Biochemist: The target is an FeS cluster biogenesis domain-containing protein from Bacillaceae: MEMRISEKAVELYKKEMDLVAGDALRLYVRVGGCGSGGFSVGVTKDEPSKKSFIKSKSGIRFFVEEEDFWYLNGMVIDFDEDLNYVTFDNPNLRDVENPNSN

The starting nanobody, numbered sequentially along its chain, is: ELQLVESGGGLVQAGGSLTVSCAASGRIFRILYMAWSRQAPGKERELVAGITRGGLIVYADTVKGRFTISRDNAKNTLYLQMNSLKPEDTAMYYCAALVLPDDEDKELKRYWGQGTQVTVSG

Structural biologist: All structures and outcomes here are computed predictions, and none is confirmed by experiment.

Biochemist: The first nanobody mutant changes Arg30 to Lys, Tyr33 to Phe, Leu56 to Arg and Arg110 to Gly. Arg30 and Arg110 form salt bridges with target Glu66 and Glu97, Tyr33's contacts include target Phe39 and Trp70, and Leu56 touches target Val29 and Val31. Do these mutations leave binding intact?

Structural biologist: No, predicted binding is severely impaired, with no reliable pose, so the starting design stays. Putting a charge against the valines or losing a salt bridge could hurt, but the effects can't be separated.

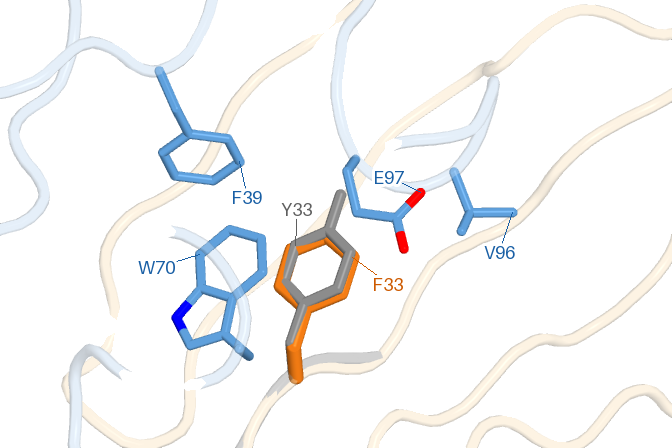
Tyr33 to Phe is overlaid on the earlier pose, with the old side chain gray, the new one orange, and target Phe39, Trp70, Val96 and Glu97 blue. Dashes in these pictures mark polar contacts in a single prediction; the text counts only contacts that most of the models share.

Biochemist: Nanobody Ile28 has no stable contact, while Leu98 in CDR3 touches target Trp70 and Glu97. Would a mutant with Ile28 to Thr and Leu98 to Phe outcompete the starting design?

Structural biologist: Yes, it is predicted to, and both mutations carry forward. Thr28 stays off the target, while Phe98 meets target Trp70, Leu93 and Val96. The ring may cover this hydrophobic patch more fully than leucine.

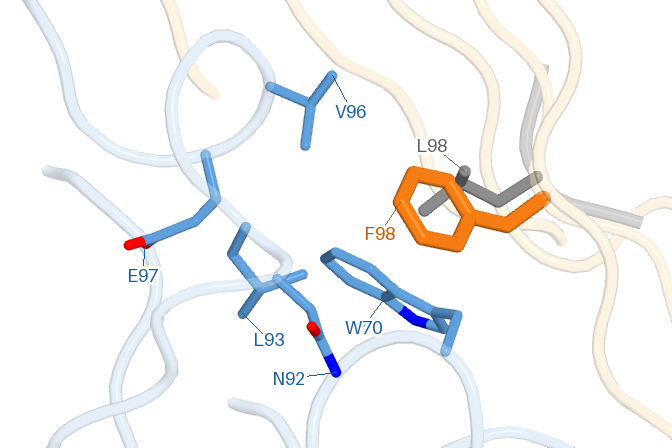
Leu98 to Phe appears with target Trp70, Leu93, Val96 and Glu97.

Biochemist: Nanobody Asp103 now lacks a steady partner. Will the target be bound less tightly after Asp103 to Glu?

Structural biologist: No, about equally tightly in the prediction. The longer acid finds no lasting contact either, which may be why. Asp103 stays.

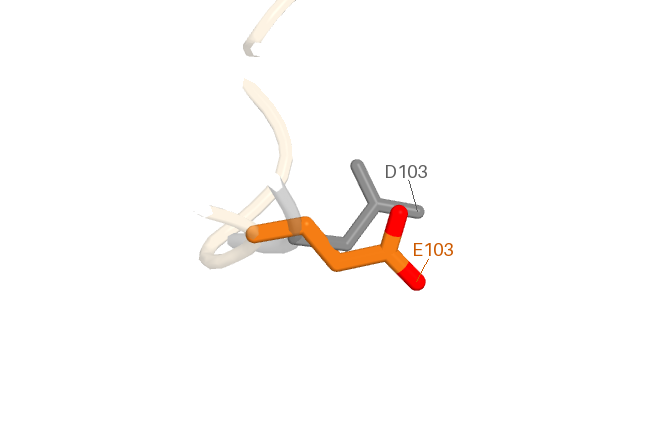
Asp103 to Glu has no target residue near enough to draw.

Biochemist: Leu108 in CDR3 rests against target Trp70 and Asn73. Does Leu108 to His leave binding intact?

Structural biologist: No, modelled binding is far worse, and no dependable pose emerges. Histidine is probably too polar to replace leucine beside the tryptophan. Leu108 stays.

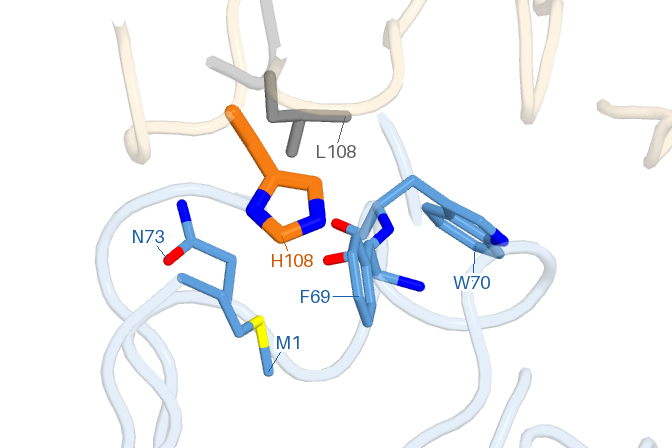
Leu108 to His is overlaid on the earlier pose beside target Phe69, Trp70 and Asn73.

Biochemist: Nanobody Ala96 only grazes the target's Val96, and Phe98 sits on the Trp70 patch. Would Ala96 to Val with Phe98 to Tyr outcompete the best design so far?

Structural biologist: Plausibly not; they look evenly matched in the prediction, so neither mutation is kept. The new valine still only grazes the target, and Tyr98 keeps the same partners. Nanobody Val58 gains target Pro99, but the added methyls and hydroxyl seem merely tolerated.

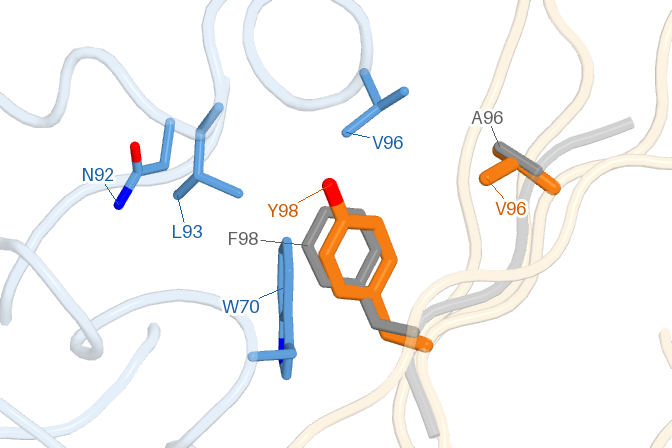
Phe98 to Tyr and Ala96 to Val appear with target Trp70, Leu93 and Val96.

Biochemist: Will the target be bound less tightly after Phe98 to Leu, which removes the ring touching target Trp70, Leu93 and Val96?

Structural biologist: Yes, less tightly by prediction, so Phe98 stays. Leucine keeps target Trp70 and regains Glu97, but loses Leu93 and Val96. Since nanobody Thr28 is still present, this suggests the earlier gain comes from position 98.

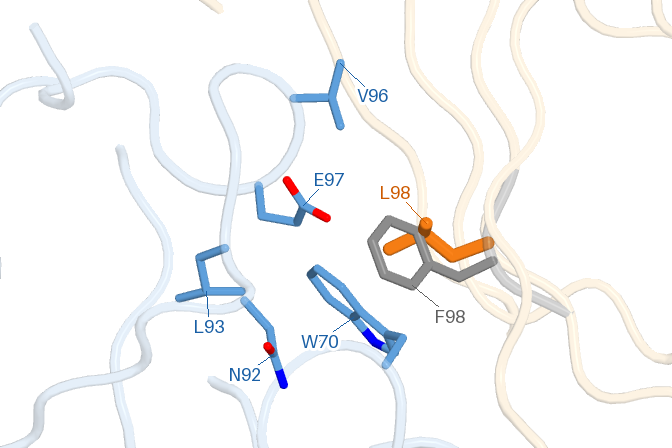
Phe98 to Leu appears with target Trp70, Leu93, Val96 and Glu97.

Biochemist: Suppose Phe98 to Leu comes with Thr28 to Ile, Pro101 to Asp and Glu104 to Asp, at three nanobody positions without stable contacts. Is binding left intact?

Structural biologist: No, computed binding weakens, and none is kept. Leu98 touches only target Trp70, and the other three find no partners. Nanobody Leu108 picks up target Phe69, apparently without making up for the lost ring.

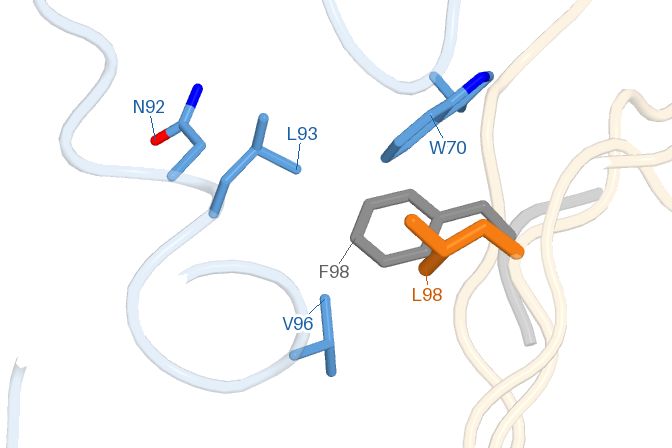
Phe98 to Leu is shown beside target Trp70, Asn92, Leu93 and Val96.

Biochemist: Tyr33 in CDR1 lies against target Phe39, Trp70 and Val96, and hydrogen-bonds to that valine's backbone. Would the Tyr33 to Ile mutant outcompete the best design so far?

Structural biologist: No, it is predicted to lose badly, with no convincing placement. Isoleucine cannot supply the hydrogen bond and probably lacks the reach to span those residues. Tyr33 stays.

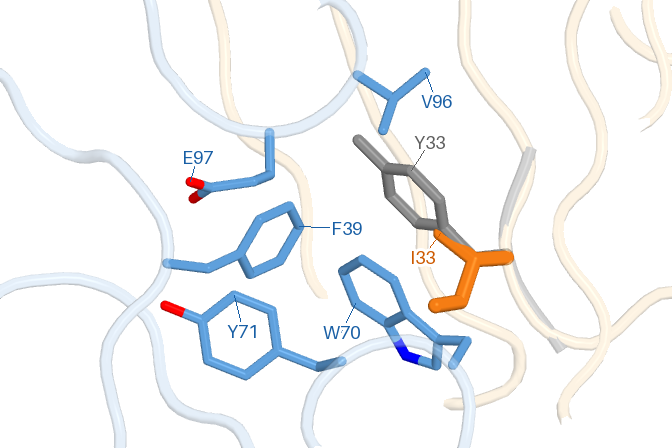
Tyr33 to Ile is overlaid on the earlier pose near target Phe39, Trp70 and Val96.

Biochemist: Nanobody Tyr33 and Thr52 share target Phe39 and Trp70, Leu56 touches target Val29 and Val31, and Leu100 meets target Glu66 and Phe69. Will binding be looser after Tyr33 to Trp, Thr52 to Leu, Leu56 to Phe and Leu100 to Asn?

Structural biologist: Yes, predicted binding is much looser, and the mutant is dropped. Its pose is unresolved. Three larger side chains may crowd the interface, though no single mutation can be blamed.

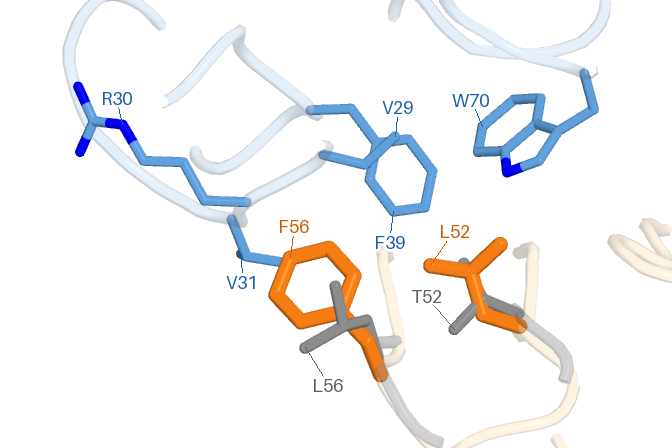
Leu56 to Phe and Thr52 to Leu are overlaid on the earlier pose near target Val29, Val31, Phe39 and Trp70.

Biochemist: Near Leu56 in CDR2, Val58 touches target Val31, Gly38 and Phe39, and Tyr59 brushes target Pro99. Leu108 meets target Trp70 and Asn73. Do Leu56 to Met, Val58 to Tyr, Tyr59 to Phe and Leu108 to Met leave binding intact?

Structural biologist: No, modelled binding falls sharply, and none is kept. Met56 adds target Arg30, but Tyr58 touches only target Gly37, Met108 only target Trp70, and Phe59 nothing steadily. The nanobody shifts, bringing its framework onto target Pro99 and Asn100 while its Phe98 leaves Trp70. The new contacts seem a poor trade for the central packing.

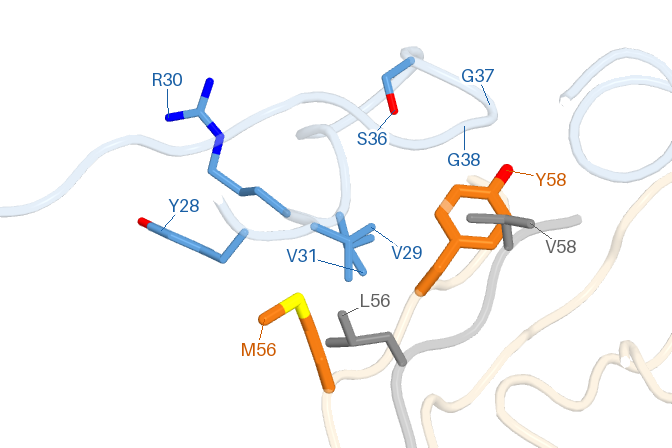
Leu56 to Met and Val58 to Tyr appear with target Val29, Arg30, Val31 and Gly37.

Biochemist: Nanobody Ala35 skims target Val96, Phe98 covers the Trp70 patch, and Asp103 and Asp105 lack steady partners. Would Ala35 to Glu, Phe98 to Ile, Asp103 to Glu and Asp105 to Thr together outcompete the best design so far?

Structural biologist: Yes, the prediction favors this mutant, and all four carry forward. Glu103 forms a salt bridge with target Lys51, though it also nears the like-charged Glu66. Ile98 touches only target Trp70, Glu35 and Thr105 make little or no contact, and nanobody Leu108 gains target Phe69. The bridge may help, but Asp103 to Glu alone is neutral, so the credit goes to the combination. A ring at 98 is evidently optional here.

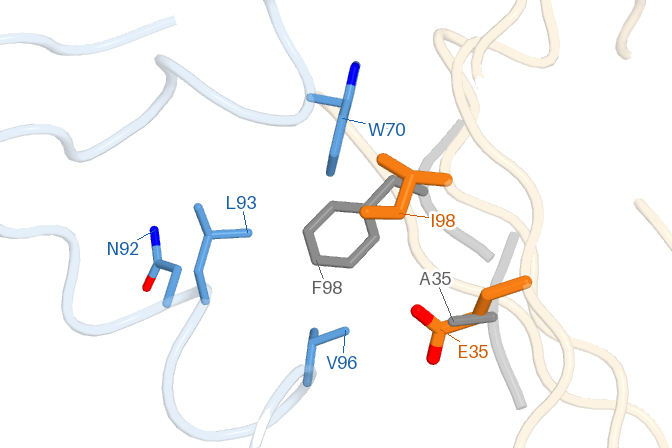
Phe98 to Ile and Ala35 to Glu appear with target Trp70, Leu93 and Val96.

Biochemist: Nanobody Leu108 now contacts target Phe69, Trp70 and Asn73. Will the target be bound less tightly after Leu108 to Phe?

Structural biologist: No, expected binding is about equal, and Leu108 stays. Phenylalanine keeps the same partners, although nanobody Glu103 and Lys106 lose their salt bridges. Compared with histidine, this suggests a ring fits if it is nonpolar.

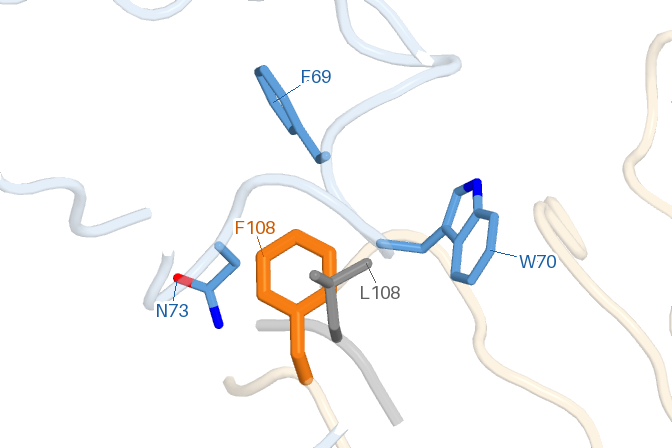
Leu108 to Phe appears with target Phe69, Trp70 and Asn73.

Biochemist: Nanobody Leu56 lies along the target strand at Val29, Arg30 and Val31. Does Leu56 to Phe alone leave binding intact?

Structural biologist: No, it greatly impairs predicted binding and leaves no trustworthy pose. Both residues are hydrophobic, so shape probably matters, with the strand accommodating leucine better than a broad, rigid ring. Leu56 stays.

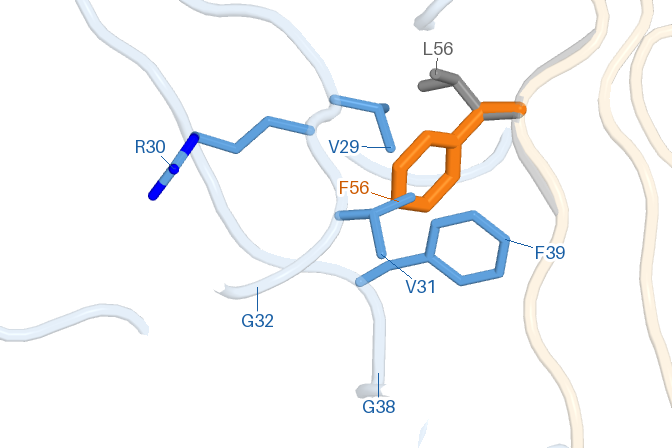
Leu56 to Phe is overlaid on the earlier pose beside target Val29, Arg30 and Val31.

Biochemist: Nanobody Leu32 touches target Trp70, as does Leu108, which also meets Phe69 and Asn73. Would Leu32 to Ile with Leu108 to Ile outcompete the best design so far?

Structural biologist: No, it is expected to lose heavily, so both leucines stay. Ile32 keeps target Trp70, but Ile108 loses it, the pose moves, and nanobody Lys106 loses its bridge to target Glu66. Branching nearer the backbone may spoil the fit at either position.

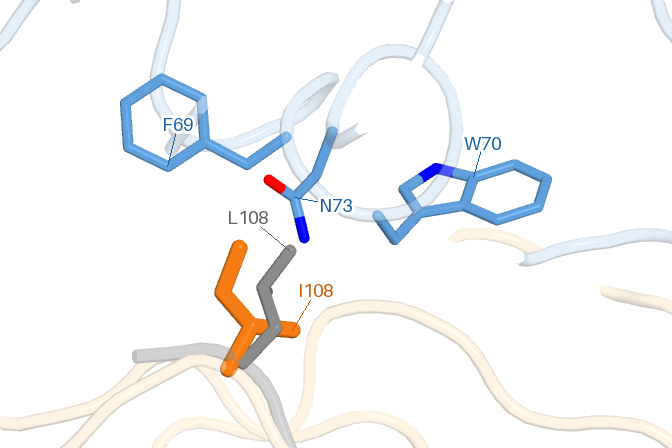
Leu108 to Ile appears with target Phe69, Trp70 and Asn73.

Biochemist: With nanobody Leu56 on the target's Val29 strand and Ile98 on its Trp70, will binding be less tight after Leu56 to Tyr and Ile98 to Met?

Structural biologist: Yes, far less tight by computation, and neither is kept. No reliable pose is available to inspect. The result fits a poor tolerance for rings at 56, although methionine may contribute.

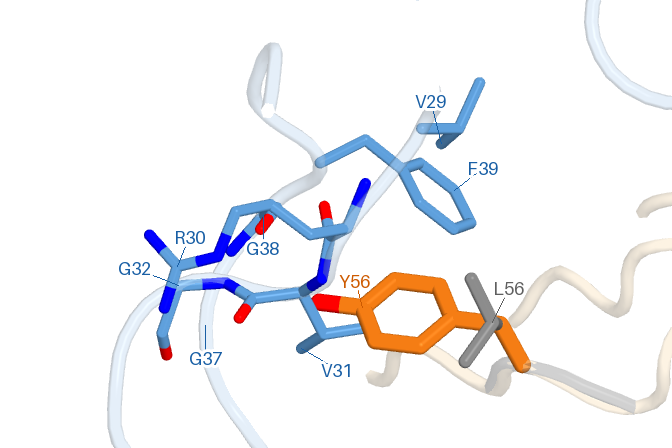
Leu56 to Tyr is overlaid on the earlier pose near target Val29, Arg30 and Val31.

Biochemist: Nanobody Val58 sits against target Val31, Gly37, Gly38 and Phe39, while Arg110 now has no stable contact. Do Val58 to Phe and Arg110 to Tyr leave binding intact?

Structural biologist: No, predicted binding is much weaker, and both are dropped. Phe58 keeps the same partners, Tyr110 brushes target Trp70 and Asn92, and nanobody Thr52 loses target Phe39 as Leu56 gains it. Extra bulk against the glycines may disturb CDR2, but the contacts don't fully explain so large a loss.

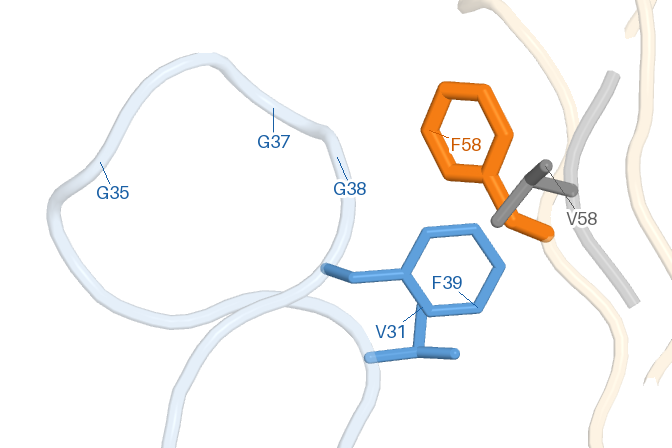
Val58 to Phe appears with target Val31, Gly37, Gly38 and Phe39.

Biochemist: Pro101 in CDR3 has no steady contact with the target. Would the Pro101 to Leu mutant outcompete the best design so far?

Structural biologist: Yes, in the prediction it would, and it is kept. Leu101 has no steady contact either. Nanobody Lys106 gains target Met1 and Phe53 while giving up its Glu66 bridge, Leu108 loses target Trp70, and nanobody Arg30 nears the like-charged target Lys51. Removing proline's backbone constraint may let the loop settle differently, though these mixed changes leave the cause uncertain.

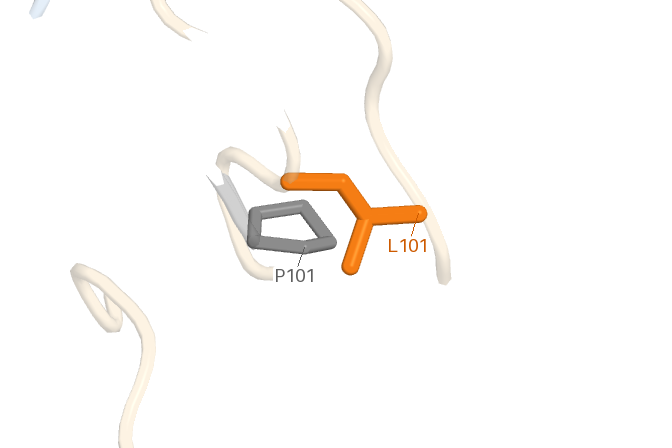
Pro101 to Leu has no target residue close enough to show.

Biochemist: Which design comes out best overall?

Structural biologist: That mutant does, with predicted binding far better than at the start. It carries Ile28 to Thr, Ala35 to Glu, Leu98 to Ile, Pro101 to Leu, Asp103 to Glu and Asp105 to Thr: ELQLVESGGGLVQAGGSLTVSCAASGRTFRILYMEWSRQAPGKERELVAGITRGGLIVYADTVKGRFTISRDNAKNTLYLQMNSLKPEDTAMYYCAAIVLLDEETKELKRYWGQGTQVTVSG

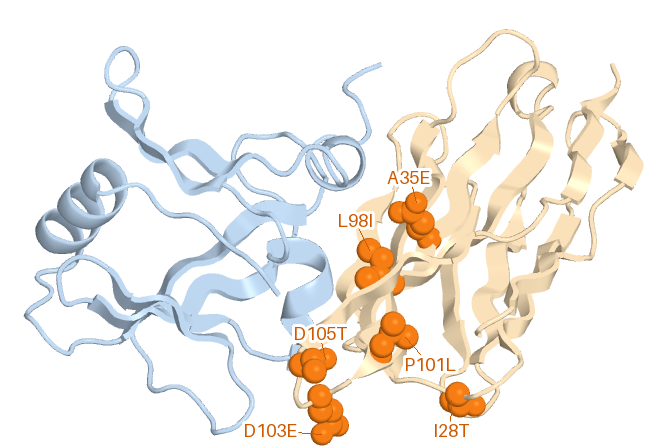
The final complex shows the target in pale blue and the nanobody in pale orange, with side chains that differ from the start as orange spheres.

Biochemist: What does this target want from a binder?

Structural biologist: The predictions favor closely fitted, largely hydrophobic packing around target Phe39, Phe69 and Trp70. The nanobody supplies it through Leu32, aromatic Tyr33, small Thr52, Leu100 and hydrophobic residues at 98 and 108. At 98, phenylalanine beats leucine, and isoleucine serves alongside other mutations. At 108, leucine and phenylalanine do equally well. Against the target's Val29 strand and nearby glycines, the preference is for aliphatic Leu56 and compact Val58.

Around that core, nanobody Arg30 pairs with target Glu66, and nanobody Glu103 with target Lys51. Every predicted gain involves CDR3, where even a residue off the interface can matter. The predictions most clearly disfavor isoleucine at 33, phenylalanine at 56 and histidine at 108. Rings at 58 and isoleucine at 32 or 108 also look risky, though that evidence comes only from combined mutations.